The target is a bacterial AlpA family phage regulatory protein, or possibly one domain of it.

Target sequence: MNETLVTNQLSGFLRLEQVLQLIPVSKATWWNGCRSGQFPKPYKLAPRVTAWKANDIRQWIERFDSTYPATEI

The binder is a nanobody, which starts as: QVQLQESGGGLVQAGGSLRLSCAASGRTSSLFSMGWYRQAPGKEREFVATIIRGLPPDYADSVKGRFTISRDNAKNTVYLQMNSLKPEDTAVYYCAALRPILDDELGTISAAAYWGQGTQVTVSS

The two are predicted to dock like this:
């Protein structure tokens, strides 16, 4: 197996599977963290469509990346 | 630019233990996470355990209390200690690492995911 680029170029929202490709925790941990406020809150875009704002996910990742601080977020 | 090498797989009787190792080399300083996934024949690859920068170790429900993930930062190596093994733990185990790529373009998020070649774990009854 080699390098695989995981790219989410959506300007708005990510579904659960896309989020877990970027923040690879268990589904249980992800949902528990969303309830507790540890992870960004979801939005219900339709009755069976739950998603996260891409910008919220980006900002969450950047808070943990101490190696290469961005000059602009 | 990251190479992952798994080792430690093999055949073990139910109730036994194995310790998997994943050594990372190359540009490892910016890795966000390292972890383990597994794939049994005819099934999708599933999450097993992960270490993410800034979070405690995390586990799939099916392995909690039996498996322990740990990291040796000096060796850039992640371990999976597997105790109380069951036949349903039989799978190819893959090490994976993730490097986030923060793009200046409109809200784009990407990451490079790196995978090892896998190591077979077989648990006989």
């Amino acid at each position: 197996m080699n390098e695989t680029l995981v790219t989410n170029q959506l300007s708005g929202f990510l579904r659960l599977e896309q989020v877990l490709q970027l923040i690879p925790v268990s589904k249980a941990t992800w949902w528990n963290g969303c309830r507790s406020g540890q992870f960004p809150k979801p939005y219900k875009l339709a009755p069976r469509v739950t998603a996260w704002k891409a910008n919220d996910i980006r900002q969450w990742i950047e808070r943990f990346d101490s190696t290469y601080p961005a000059t602009e977020i | 630019q990251v190479q992952l090498q798994e080792s430690g797989g093999g055949l073990v009787q139910a109730g036994g233990s194995l310790r998997l190792s994943c050594a990372a080399s190359g540009r490892t300083s910016s890795l966000f996470s390292m972890g383990w996934y597994r794939q049994a024949p005819g099934k999708e690859r599933e999450f097993v355990a992960t270490i993410i920068r800034g979070l405690p170790p995390d586990y799939a429900d099916s392995v909690k209390g039996r498996f322990t993930i740990s990291r040796d930062n000096a060796k850039n190596t992640v371990y999976l200690q597997m105790n109380s093994l069951k036949p349903e733990d039989t799978a190819v185990y893959y090490c994976a690492a993730l490097r986030p790529i923060l793009d200046d373009e409109l809200g784009t998020i990407s990451a490079a995911a790196y995978w090892g070649q896998g190591t077979q774990v077989t648990v006989s009854s």

The site takes in the target's N-terminal strand, the stretch from L22 to T29, and a helix bearing R58, I61 and E62. Numbering is sequential along each chain, not by an antibody scheme, and every change is in the binder. All structures and outcomes here are computed predictions, not laboratory measurements.

Binder T50, in CDR2, grazes target P24 and V25, while P100, in CDR3, rests on target I61. Does T50W+P100L make the binder stick better?

Result: No, predicted binding is worse, and the starting design stays. No reliable bound structure emerges. Tryptophan may be too large for position 50, but either change could be responsible.

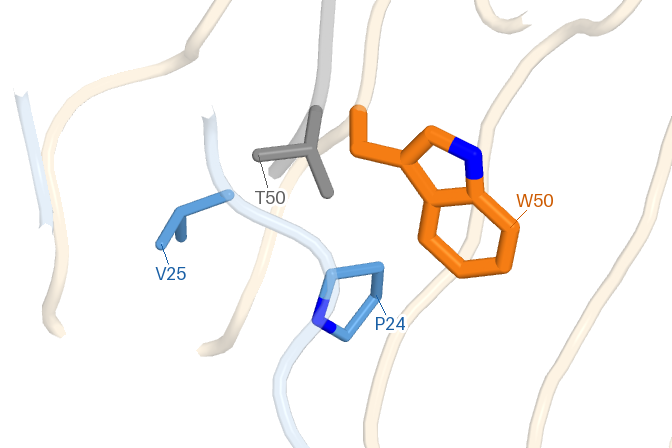
T50W near target P24 and V25, with the old side chain gray, the new one orange and target residues blue. Throughout, dashed lines are the polar contacts of just the one model drawn; only those that persist from model to model count as bonds in the text.

In CDR3, binder L98 lies against target L22 and P24, and A112 skims target E3, T4 and L5. Is it true that L98V+A112I would impair recognition?

Result: Not true; predicted recognition improves, and both changes carry forward. V98 touches the target only lightly, I112 settles against target E3, and binder S33 gains contact with target P24. A smaller residue at 98 may let its neighbors settle, though neither change is tested alone.

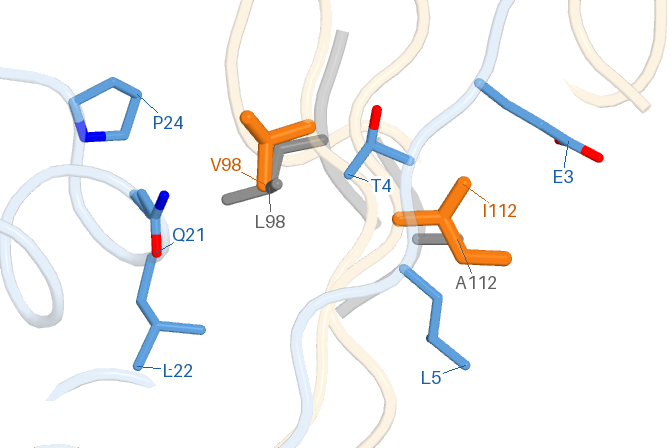
L98V+A112I with target E3, T4, L5, Q21, L22 and P24.

Binder D58, in CDR2, hydrogen-bonds to the backbone of target S26 and the side chains of target S26 and T29. Does D58F weaken the interaction?

Result: Yes, the predicted interaction is far weaker, and the binder cannot be placed with confidence. Phenylalanine's side chain cannot accept those hydrogen bonds, so a polar anchor is probably lost.

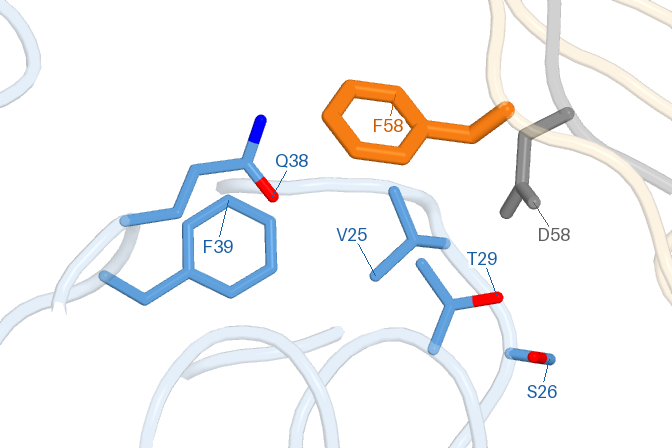
D58F with target V25, S26, T29 and F39.

Binder D103, in CDR3, only brushes target R58. Does the binder bind better with D103F?

Result: No, it is predicted to bind worse. The ring makes only glancing contact with target R58 and E62, and binder G107 loses its backbone hydrogen bond to target L10. Giving up a negative charge near an arginine for a poorly buried ring may be a bad trade.

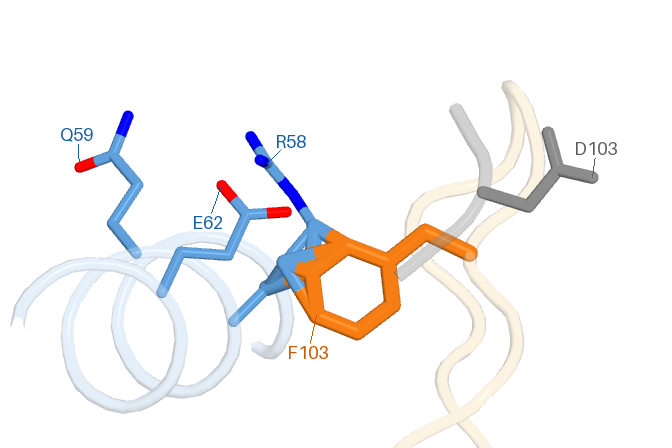
D103F near target R58, Q59 and E62, with the old binder laid onto the new pose.

Binder D58 hydrogen-bonds to target S26 and T29, and I112 leans on target E3. Does the D58E+I112L mutant represent an improvement?

Result: No, it is a large predicted regression, with no dependable model of the complex. Glutamate keeps the charge but may reach too far for the same hydrogen bonds. The change at 112 could also contribute.

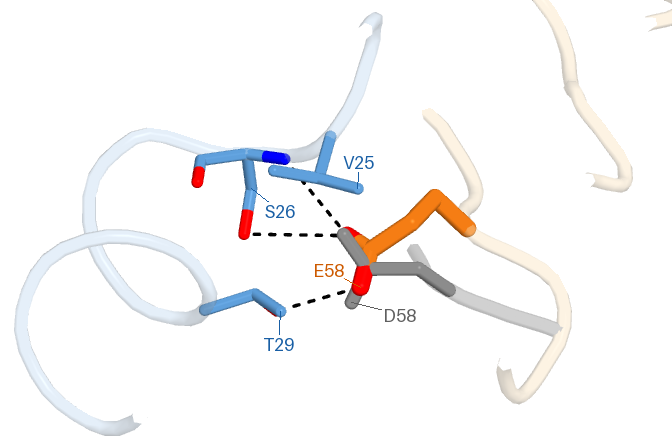
D58E with target V25, S26 and T29.

In CDR3, binder L102 contacts target I61 and E62, and D104 forms a salt bridge with target R58. Imagine the best design so far with L102I+D104Y: how would its affinity compare?

Result: Predicted affinity is much higher, and both changes are kept. I102 and Y104 both lie against target R58, and Y104 hydrogen-bonds to target E62. Tyrosine plausibly suits this helix by covering the arginine while reaching the glutamate, but the gain belongs to the pair.

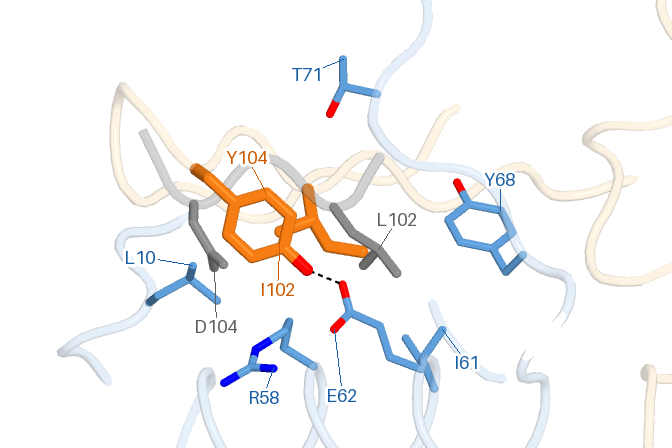
L102I+D104Y with target R58, I61, E62 and Y68.

Binder G107, in CDR3, shares a backbone hydrogen bond with target L10. Does G107L make the binder stick better?

Result: No, predicted binding stays roughly where it was, and glycine is retained. The backbone bond survives, as it needs no particular side chain, and leucine adds no contact.

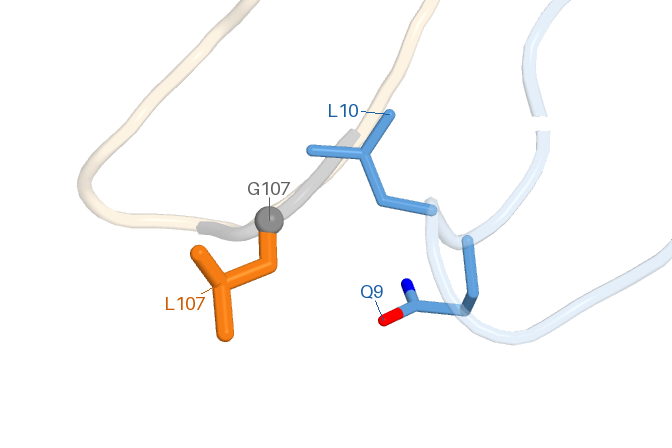
G107L with target Q9 and L10.

Binder I109, in CDR3, sits among target L10, L22 and R58 and pairs its backbone with target N8. Binder I112 now touches target N2. Is it true that I109W+I112V would impair recognition?

Result: True, predicted recognition is severely impaired, and the binding arrangement becomes uncertain. Tryptophan may overfill the space that isoleucine occupies, although the effect of I112V cannot be separated out.

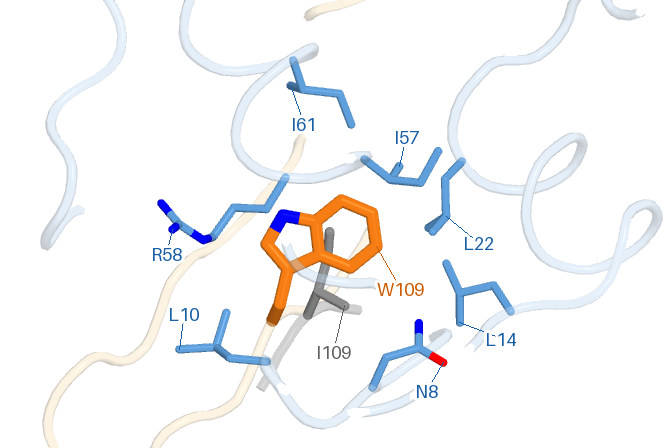
I109W with target N8, L10, L22 and R58.

Binder R99, in CDR3, makes a salt bridge with target E72. Does R99H weaken the interaction?

Result: No, the predicted interaction tightens, and this becomes the best design so far. H99 has no lasting target contact, but binder V98, A111 and I112 gain contacts with target P24, Q21 and L5, respectively. The benefit may be indirect, with the loop seating better once it is released from the target's tail.

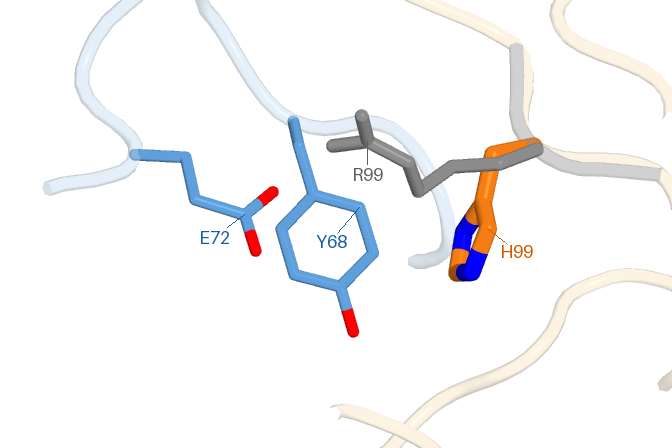
R99H with target Y68 and E72.

With H99 in place, binder G107 still bonds to the backbone of target L10. Does this version bind better with G107L?

Result: No, it is predicted to bind about the same, so glycine stays. Again the backbone bond holds, while binder Y104 loses its packing against target R58 at no evident cost.

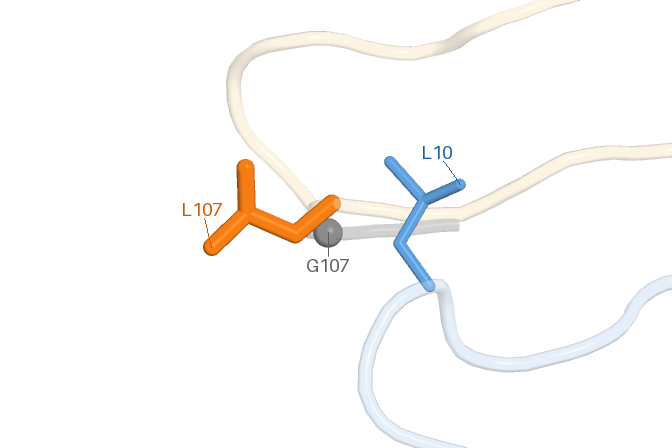
G107L with target L10.

Binder A111, in CDR3, pairs its backbone with target V6 and nestles against target Q21 and L22. Does the A111I mutant represent an improvement?

Result: No, it is a large regression in computed binding. I111 still touches target Q21 and L22, but the backbone bond is gone, and binder Y104 loses its hold on target R58 and E62. The bulkier, branched side chain probably props the loop away from the target's strand.

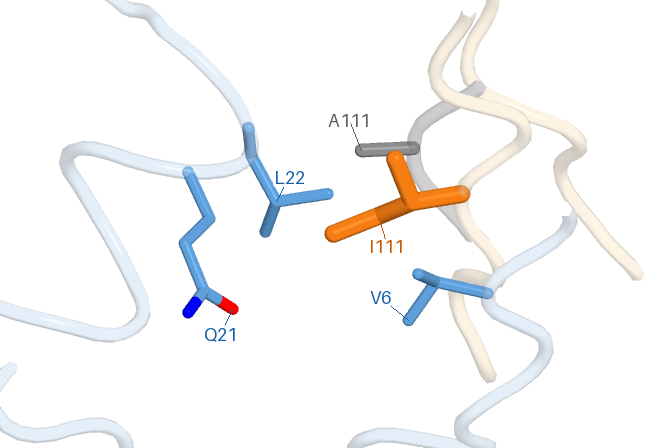
A111I with target V6, Q21 and L22.

Binder Y104 covers target R58 and hydrogen-bonds to target E62. If Y104R were the only change, how would affinity compare?

Result: Predicted affinity is much lower. Arginine forms a salt bridge with target E62, but the packing against target R58 disappears, as does the backbone bond from binder G107 to target L10. The new charge pair apparently cannot replace what the ring provides.

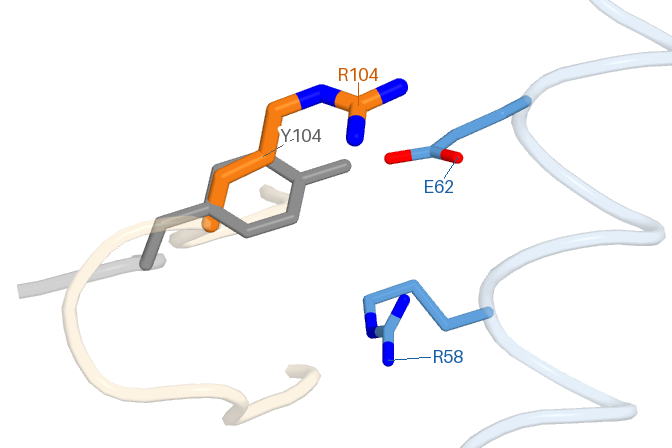
Y104R with target R58 and E62.

Binder S33, in CDR1, touches target P24, and D58 hydrogen-bonds to target S26 and T29. Does S33A+D58F make the binder stick better?

Result: No, it makes predicted binding worse. A33 still touches target P24, and F58 lies against target V25, T29 and F39. The aspartate's hydrogen bonds are lost, along with one from binder T50 to the backbone of target P24. As with D58F alone, a nonpolar ring seems a poor substitute for those bonds.

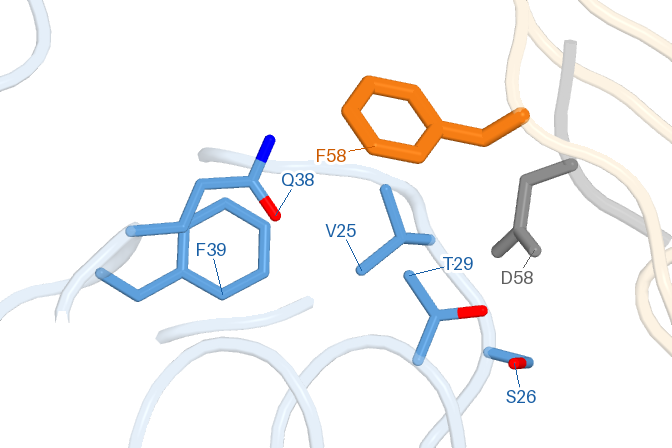
D58F with target V25, S26, T29 and F39.

Binder A113, in CDR3, makes a backbone hydrogen bond with target T4. Is it true that A113E would impair recognition?

Result: True, predicted recognition is impaired. Glutamate keeps that bond and adds another to target T4, while binder V98 loses contact with target P24. The contacts do not clearly explain the decline.

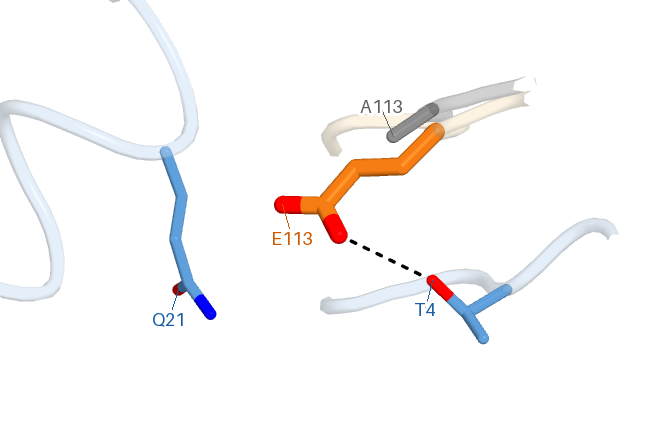
A113E with target T4 and Q21.

Binder P100 rests against target I61. Does P100I weaken the interaction?

Result: No, the modelled interaction tightens, and the change carries forward. I100 contacts target L22, I61 and Y68, and its backbone hydrogen-bonds to that tyrosine. Isoleucine probably fills this nonpolar patch more fully, and replacing proline also frees a constrained backbone. The earlier P100L came with T50W, so it gives no clean verdict on leucine.

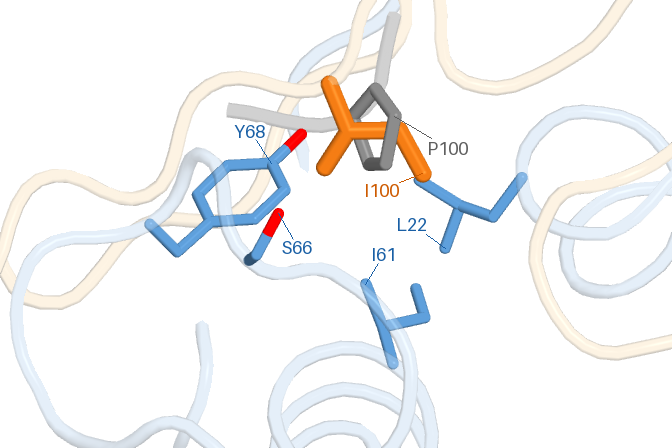
P100I with target L22, I61 and Y68.

Binder T50 now hydrogen-bonds to the backbone of target P24 and touches target V25. Binder I109 pairs with target N8 and sits against target L10, L22 and R58. Does the binder bind better with T50L+I109Y?

Result: No, it is predicted to bind far worse, with no trustworthy bound structure. Leucine lacks threonine's hydroxyl, and tyrosine may crowd position 109. Both ideas fit the earlier mutants at these positions, but neither is isolated.

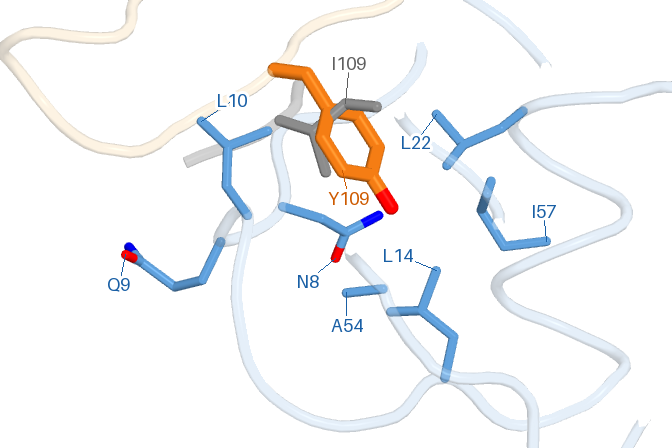
I109Y with target N8, L10, L22 and I57.

Binder R53, in CDR2, lightly touches target F64 and T67, and G107 bonds to the backbone of target L10. Does the R53Y+G107Y mutant represent an improvement?

Result: No; predicted binding is neither better nor worse, and neither change is kept. Y53 only grazes target F64, while Y107 preserves the backbone bond and contacts target L10 and S11. Both side chains may be too peripheral to matter much, or their effects may cancel.

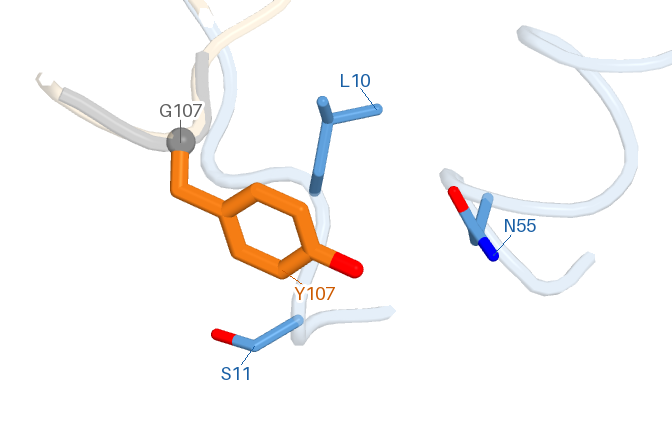
G107Y with target L10, S11 and N55.

Binder I100 contacts target L22, I61 and Y68, with a backbone hydrogen bond to the last. Imagine a version differing only by I100Y: how would its affinity compare?

Result: Expected affinity is much lower. Y100 still touches target L22 and I61 and bonds to the former's backbone, but loses target Y68. Binder F32, S33 and I52 also lose contacts with target I61, P24 and I23, respectively. Despite some new contacts elsewhere, the large ring seems to unsettle the surrounding fit.

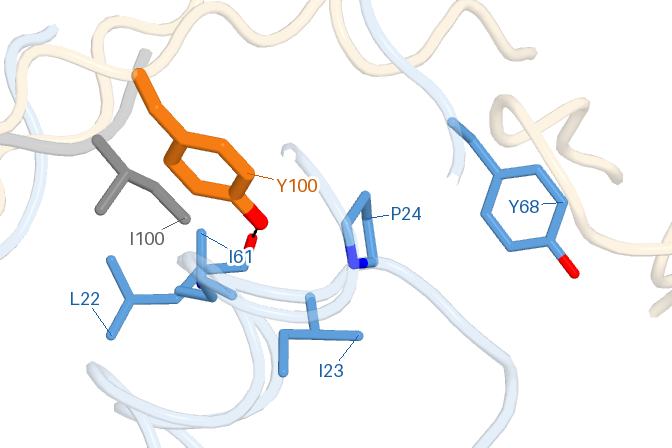
I100Y with target L22, I23, P24, I61 and Y68.

With I100 in place, binder Y104 still lies along target R58 and hydrogen-bonds to target E62. Does Y104R make this version stick better?

Result: No, it makes predicted binding far worse. R104 again forms a salt bridge with target E62, and here its positive charge sits close to target R58. Loss of the ring probably hurts in both versions, with repulsion a likely added cost.

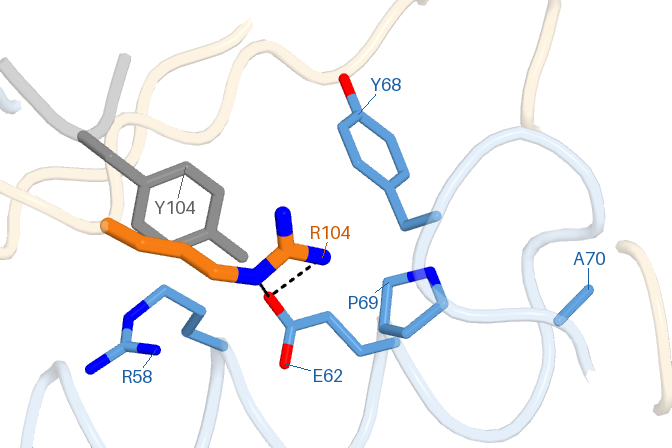
Y104R with target R58, E62 and Y68.

Which design comes out best overall? It is the one carrying L98V+R99H+P100I+L102I+D104Y+A112I, all in CDR3. It is predicted to bind far better than the start, and its interface is modelled with confidence.

Final sequence: QVQLQESGGGLVQAGGSLRLSCAASGRTSSLFSMGWYRQAPGKEREFVATIIRGLPPDYADSVKGRFTISRDNAKNTVYLQMNSLKPEDTAVYYCAAVHIIIDYELGTISAIAYWGQGTQVTVSS

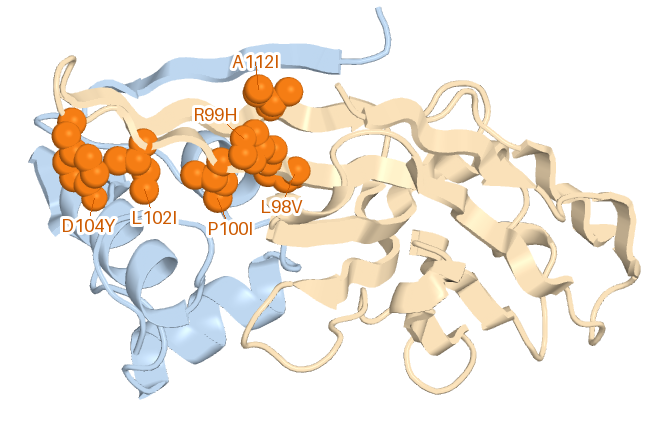
The whole final complex, with the target pale blue, the binder pale orange and side chains that differ from the start as orange spheres.

What does this target want from a binder? The predictions favor aspartate at binder position 58, hydrogen-bonding to target S26 and T29, with binder T50 kept nearby. They favor medium-sized aliphatic side chains around target L22, R58 and I61, supplied by binder I100, I102 and I109, and tyrosine at 104 to span target R58 and E62. Histidine is preferred to arginine at 99, and V98 and I112 are favored as a pair. Binder positions 107, 109, 111, 113 and 115 pair their backbones with the target's N-terminal stretch; 107 tolerates a larger side chain, while 111 seems best kept small.

The predictions argue against phenylalanine at binder 58 or 103, tyrosine at 100, arginine at 104, isoleucine at 111 and glutamate at 113. Aromatics at 109, larger residues at 50 and glutamate at 58 also look unfavorable, though that evidence comes only from paired changes.